# Reshaping a nanobody against a 4'-phosphopantetheinyl transferase

The target is a 4'-phosphopantetheinyl transferase family protein from an unclassified Bradyrhizobium, and the sequence used may be just one domain of it. The site spans helices, strands and loops, mixing hydrophobic and charged side chains. The binder is a 125-residue nanobody.

Target sequence: MTSPEAAPLSPPIAGAIHVWLAPLADVPINGAAAVLAPDEREQASRFVSASLTRRFICKRATLRQILASYARTRAADIAFGASAQGKPFLLGRDGAASPLEFNASDAGEHMLVAIAMQRPIGVDIETIRQIEQADDIIQQHFSVIERATYRRLRPEQRLLAFFTGWTRKEAYIKAIGLGLHLPLNSFSVAIDPAEPARLIEIDGSPTKAAEWTLLPIKVPNGHVGAVVARGLISNCQVGIWPSQ

Starting nanobody: EVQLQASGGGFVQPGGSLRLSCAASGYLYGYYAVGWFRQAPGKEREFVSAITLGPNPSTYYADSVKGRFTISRDNSKNTVYLQMNSLRAEDTATYYCAPKKGPFFLDDEEEYEYWGQGTQVTVSS

The predicted pose of the binder on its target:
């Protein structure tokens, strides 16, 4: 018996965002491959290992299925454009940019997809793991404020703070869509996991930072997740994909 | 969506030099580094070198290639280069490049995506 397509989804209402947590481990590979576009199937054939091929197919199929539920179209018919800086965006049926904005991130066997209407959004998920270079990366890439916080934490708190900070910074970078043109040390996020998540300042300005909302996303143990969107987020609806 | 394509391999005698190129076919949005890996027949793929893509790039090398290989970037051509000098028989491998999200875990191949075809380097007398 084939599973029915997920029910159509309504877009987030004003001030809201939707975030989906999608497990990748049990995605049926043959069904997932069937929803890819022809060029994506060709791209999948060029990966050097079966593991990489499976990850690409599962991630892309899951993204297409989520977006198709909002766009009320078949997953294979979802079309993407790219901004001048390369950020992917959804194309509408008329070939113009859709007002439905999205961003996606994956780590381990999990994917986050964030959805918003007509507002920049970015999402990130990271697997927590030992990393010998954490202190050097903090010193080289994080802001003065973030480095000071990191040094004040107890040694046993630092690994989680590192990934908390990285994940939050990635979510912001992806939300603004400037990619490698944005220095990581030009803005600050709260990196102490025991303190409220927030964007502290952008180029020394708390006022610029207040134009964005940064929220933690609850994700499976061993991971951290974050979302950033322009403006106020009055409601963040988090769900497990596929919905029941 | 980006595809990186490695090129510039060939046959060279021990002690010789080659320069590999890794050209991006699109934007590198959301990526912070490009890495080179190699795989000799019957061996696991191993890290060779990486370069971060920001305005002040950092470079990283596997111990086996430090002092002999140099990674560099030409933003005008959207290309990363691997200059390989003082080549040895053990450098014989297929060389691959791929982009990476974030500057962390640069030697972990599972952190890299969208791998293209590799380029063969053969060092033999």

Numbering runs sequentially along each chain, not by an antibody scheme. Every structure and outcome here is computed, and none has been confirmed by experiment.

At the start, the nanobody's CDR1 lies against the target's Q85 to P88 stretch and reaches W166, E170 and L180. CDR2 touches L180 and Q140, CDR3 covers the surface around R129, I131 and W166, and the framework meets the region from Q43 to R60. Each round makes replacements in the best design so far, called the working design.

## Round 1: Y32V, P55F, F104I and D108Y

When Y32V, P55F, F104I and D108Y are introduced, predicted binding weakens. In the starting nanobody, Y32 hydrogen-bonds to the target's E170 and rests against W166 and L180, while F104 sits among I131, I137, F162 and W166. P55 and D108 only graze the target.

The variant has no reliable pose, so its contacts cannot be read. Losing two aromatic rings is a plausible cause, but the four effects cannot be separated. The starting nanobody remains the working design.

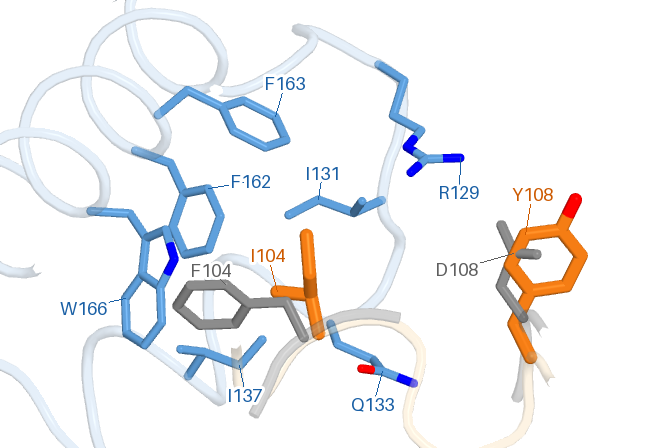
F104I and D108Y near the target's R129, I131, F162 and W166, with old side chains gray, new ones orange and target residues blue. Throughout, dashed lines are the polar contacts of just the one model drawn; only those that persist from model to model count as bonds in the text.

## Round 2: Y32W

As for Y32W, the nanobody is predicted to bind better. The tyrosine touched the target's W166, E170 and L180. Tryptophan keeps W166 and reaches H141 and L184, although this model lacks the hydrogen bond to E170. The larger ring probably fills this partly hydrophobic space more fully. Y32W joins the working design.

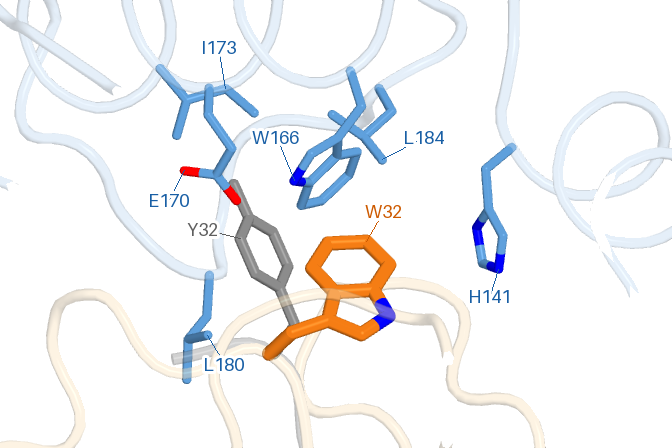
Y32W with the target's H141, W166, E170, L180 and L184.

## Round 3: F104L

Once F104L is made, the modelled interaction is severely undermined. In the working design, F104 of CDR3 is surrounded by the target's E126, I131, F162, F163 and W166. With leucine, no dependable pose emerges. Leucine is also hydrophobic, so the pocket seems to need the size or flat face of a ring as well. F104 stays.

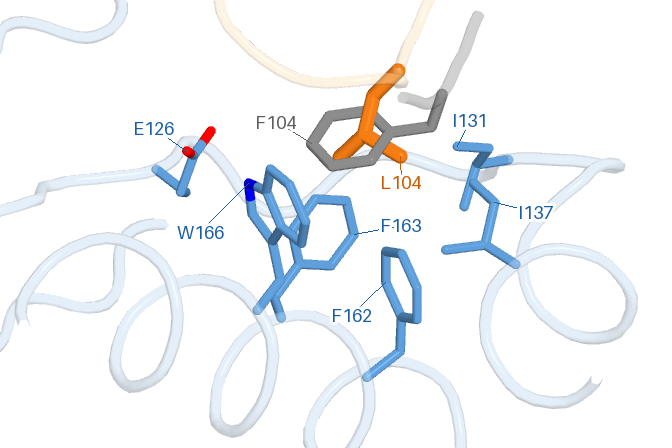
F104L among the target's I131, F162, F163 and W166.

## Round 4: Y29L and E111Q

If Y29L and E111Q are introduced, binding is expected to weaken sharply. The nanobody's Y29 lies across the target's G86, K87, P88, G177 and G179 and hydrogen-bonds to the backbone of K174. E111 forms a salt bridge with the target's R129.

Leucine lacks the ring and hydroxyl, and glutamine lacks the charge. Either loss could matter, and the variant cannot be placed with confidence. Both replacements are dropped.

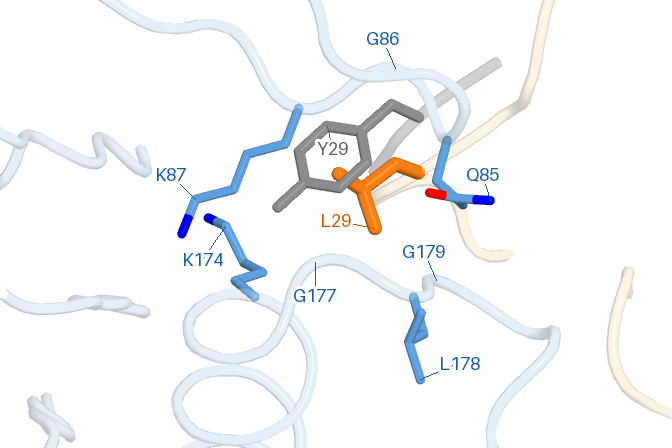
Y29L beside the target's G86, K87, K174, G177 and G179.

## Round 5: Y27T, Y29D, G54Y and Y114V

Think of Y27T, Y29D, G54Y and Y114V together as a large downgrade to predicted binding. Three contacting tyrosines disappear: Y27 from the target's Q85 and G86, Y29 from the neighboring glycine-rich surface, and Y114 from F47 and F56. G54, which only brushed L180, becomes bulky.

The pose is too uncertain to interpret. The lost aromatic surface may be responsible, but no single replacement can be blamed. The working design is unchanged.

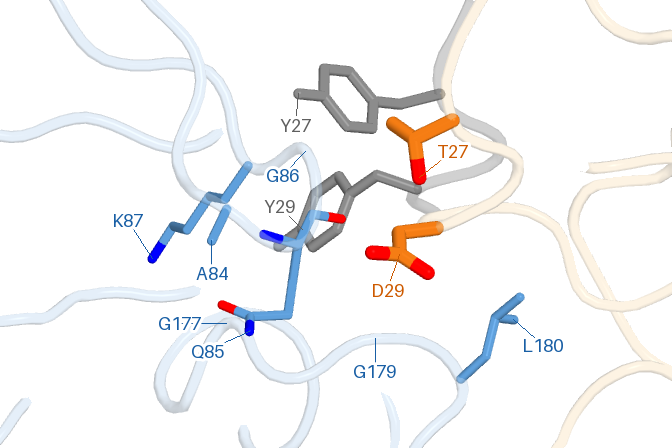
Y29D and Y27T, with the variant laid onto the earlier design's pose, near the target's Q85, G86, K87 and G179.

## Round 6: G102R

Relative to the working design, G102R makes the predicted interaction stronger. This CDR3 glycine scarcely reached the target's W166. Arginine forms a salt bridge with E126 and hydrogen-bonds to the backbone of D106 and I125, while the nanobody's P103 loses contact with I137.

A long side chain with a positive, hydrogen-donating tip suits an acidic group flanked by backbone carbonyls, which likely explains the gain. G102R is carried forward.

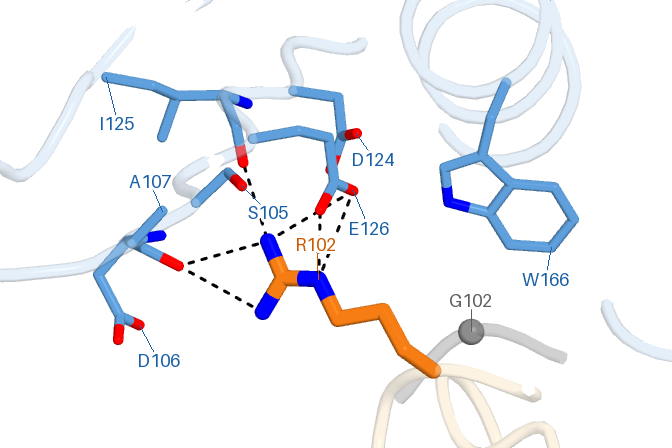
G102R with the target's D106, I125, E126 and W166.

## Round 7: Y27D and Y29G

When Y27D and Y29G enter the working design, modelled binding weakens. Y27 lay along the target's A84 to G86 and hydrogen-bonded to the A84 backbone, whereas aspartate hardly reaches that stretch. Glycine gives up the broad footprint of Y29 and makes a backbone hydrogen bond with L180 instead.

Elsewhere, the nanobody's P103 regains I137, but L53, F105 and E113 lose contacts. The new bond apparently cannot make up for the missing rings, and the pair is discarded.

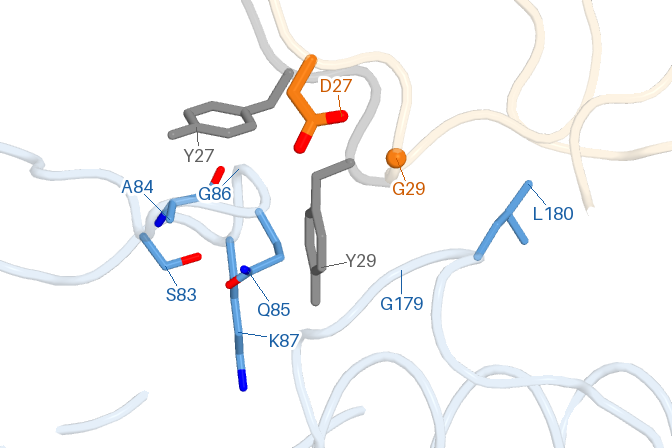
Y29G and Y27D near the target's A84, Q85, G86 and L180.

## Round 8: D108E and E110N

As for D108E and E110N, the nanobody ends up with better predicted binding. D108 by now forms a salt bridge with the target's R129, and glutamate preserves it. Position 110 only skims L52 before and after. The nanobody's Q3 picks up contact with R46, and F104 with Q133.

The longer acid may let the loop settle more comfortably, but the contacts do not clearly explain the gain. Both replacements are kept.

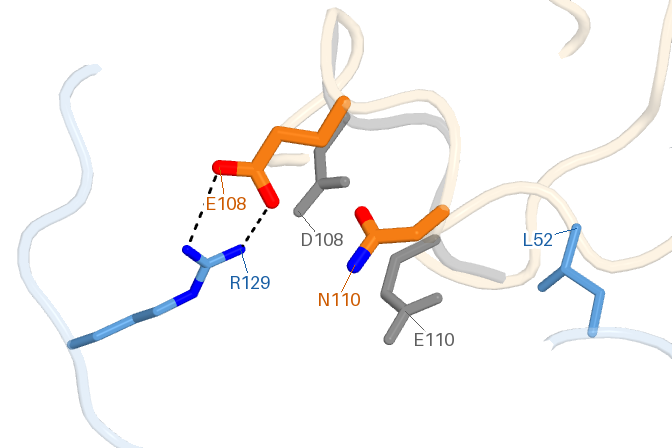
D108E and E110N with the target's R129 and L52.

## Round 9: E108Q

Once E108Q is made, the computed interaction is undermined. Glutamine is about the size of glutamate but neutral. The salt bridge to the target's R129 vanishes, leaving the position without a steady partner.

The nanobody's P55 and Y114 gain contacts, while W32 loses L180. The result suggests that negative charge is what makes position 108 useful, and E108 stays.

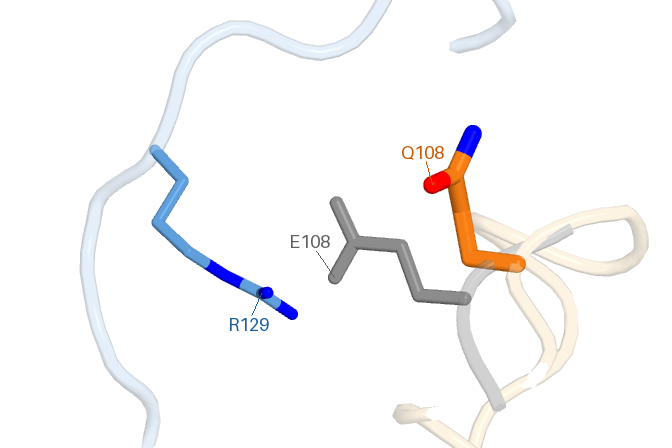
E108Q beside the target's R129.

## Round 10: G30N, W32Y, R102G and E108D

If G30N, W32Y, R102G and E108D are introduced, predicted binding falls steeply. N30 makes only glancing contact with the target's K174, where glycine had no partner. Y32 keeps the hydrogen bond to E170, which W32 also makes by this stage, but loses L180 and L184. G102 gives up the bonds to D106, I125 and E126. D108 still pairs with R129.

The set undoes two replacements that each helped alone, which probably accounts for much of the drop. None of it is kept.

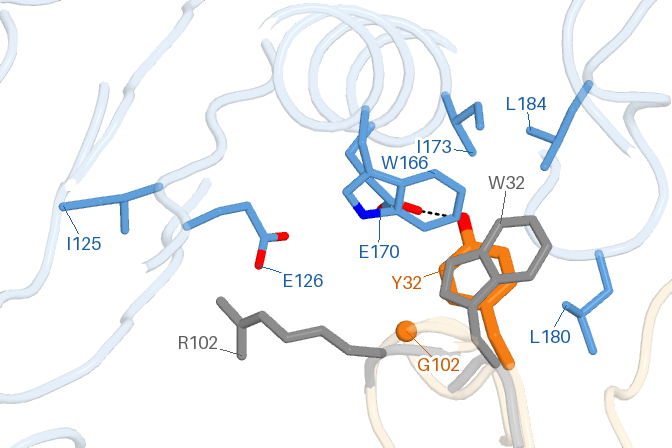
W32Y and R102G with the target's I125, E126, W166, E170 and L184.

## Round 11: R102N

Think of R102N as a downgrade to expected binding. Asparagine rests against the target's W166, making neither the salt bridge to E126 nor the backbone hydrogen bonds. As with glycine, the likely problem is a lack of reach and positive charge, so polarity alone seems insufficient. R102 remains.

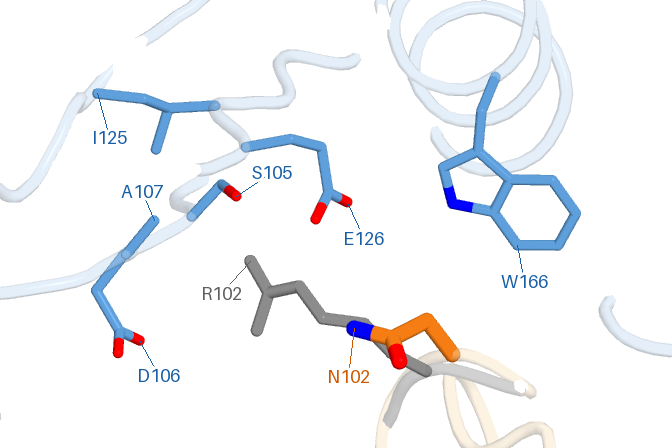
R102N near the target's D106, I125, E126 and W166.

## Round 12: Y27E, S58R, K101R and F105Y

Relative to the working design, Y27E, S58R, K101R and F105Y make the modelled interaction stronger. E27 leaves the target's A84 and Q85 and hydrogen-bonds to H181. In CDR2, S58 was only just touching Q140, whereas arginine lies against it and forms a salt bridge with D136. Position 101 has no steady contact either way.

Y105 keeps the phenylalanine's contacts with R129, Q130 and I131, loses F163, and adds hydrogen bonds to the backbone of R129 and Q130. The new polar bonds could each contribute, but none is tested alone. All four replacements go forward.

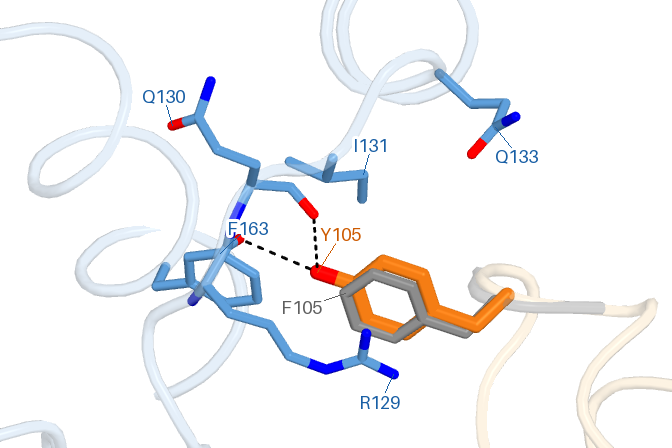
F105Y with the target's R129, Q130, I131 and F163.

## Round 13: Y29P, L53M, Y105N and E113Q

When Y29P, L53M, Y105N and E113Q are introduced, binding is predicted to weaken. Proline retains only the target's G86 from the tyrosine's wide footprint. M53 touches L180 as leucine did. N105 exchanges its hold on R129 to I131 for a backbone hydrogen bond to Q133, and Q113 trades a salt bridge with K59 for contact with F47.

Around the target's R129, the nanobody's E111 replaces E108 as the salt-bridge partner, and the like-charged R102 comes close. Several of these changes could be costly, and the set is rejected.

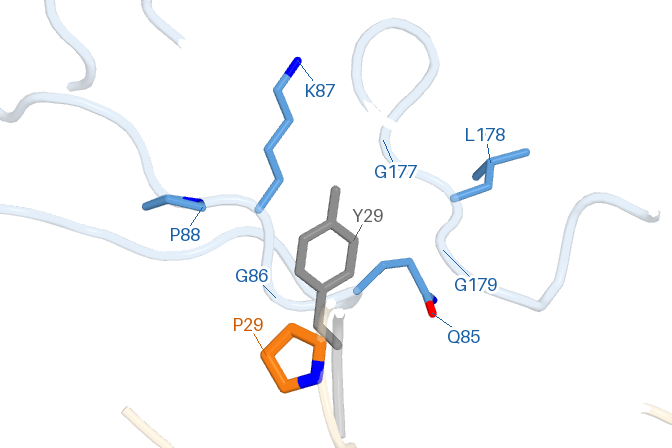
Y29P against the target's G86, K87, P88, G177 and G179.

## Round 14: Y29D, Y31V, W32V and R102H

As for Y29D, Y31V, W32V and R102H, predicted binding ends up far worse. The nanobody's Y31 was only at the edge of the target's L180, but the others were well engaged: Y29 on the glycine-rich surface, W32 around W166, and R102 with E126.

No trustworthy pose is found. Smaller CDR1 side chains and a shorter, mostly neutral histidine probably remove too much at once. The working design stands.

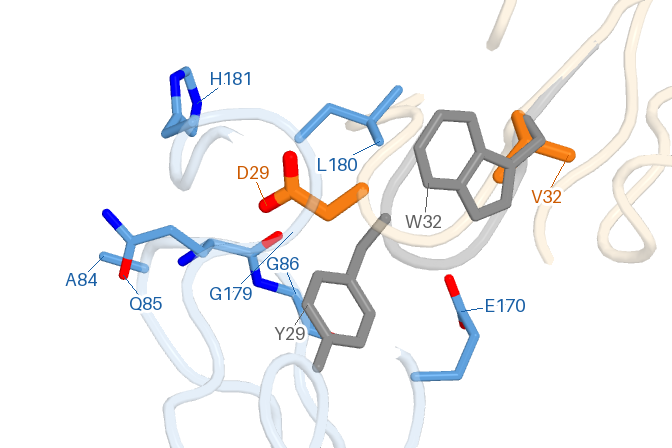
Y29D and W32V, with the variant laid onto the earlier design's pose, near the target's G86, E170, G179 and L180.

## Round 15: F104M

Once F104M is made, the predicted interaction is badly undermined. Methionine still touches the target's I137, F162, F163 and W166 but loses I131, and the nanobody's Y105 stops packing against Q130.

These modest contact changes do not fully explain so large a drop. Together with the leucine result, they suggest that a rigid aromatic ring fits this pocket better than an aliphatic chain. F104 is retained.

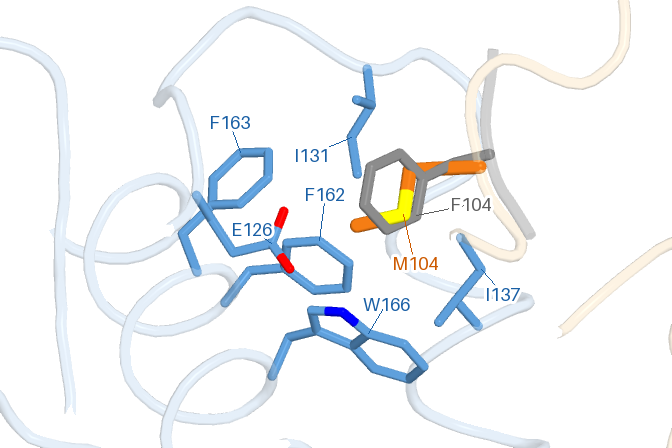
F104M among the target's I131, I137, F162, F163 and W166.

## The resulting design

The best design is the one from round 12, carrying Y27E, Y32W, S58R, K101R, G102R, F105Y, D108E and E110N. It is predicted to bind far better than the starting nanobody, and its interface is modelled with confidence.

Final nanobody: EVQLQASGGGFVQPGGSLRLSCAASGELYGYWAVGWFRQAPGKEREFVSAITLGPNPRTYYADSVKGRFTISRDNSKNTVYLQMNSLRAEDTATYYCAPKRRPFYLDEENEYEYWGQGTQVTVSS

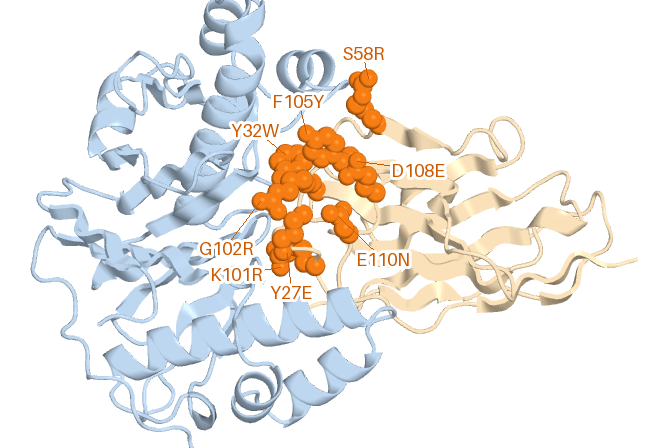
The whole final complex, with the target pale blue, the nanobody pale orange and side chains that differ from the start as orange spheres.

## What this target wants from a binder

The predictions favor aromatic side chains around the target's W166: phenylalanine at nanobody position 104 and tryptophan at 32. They also favor a long positive side chain at 102, reaching the target's E126 and nearby backbone, and an acid at 108, facing R129. Single replacements support each of these preferences.

Evidence from grouped replacements is less direct. It favors keeping the nanobody's Y29 against the target's glycine-rich surface, since every set that removed it fared worse. It also supports Y105 along the target's R129 to I131, R58 opposite D136 and E27 beside H181. The nanobody's E113, Y114 and W115 complete the modelled interface at the target's K59, F56, V48 and L52.

The predictions argue against aliphatic substitutes at 104, short neutral residues at 102, losing the charge at 108, and stripping several contacting rings at once.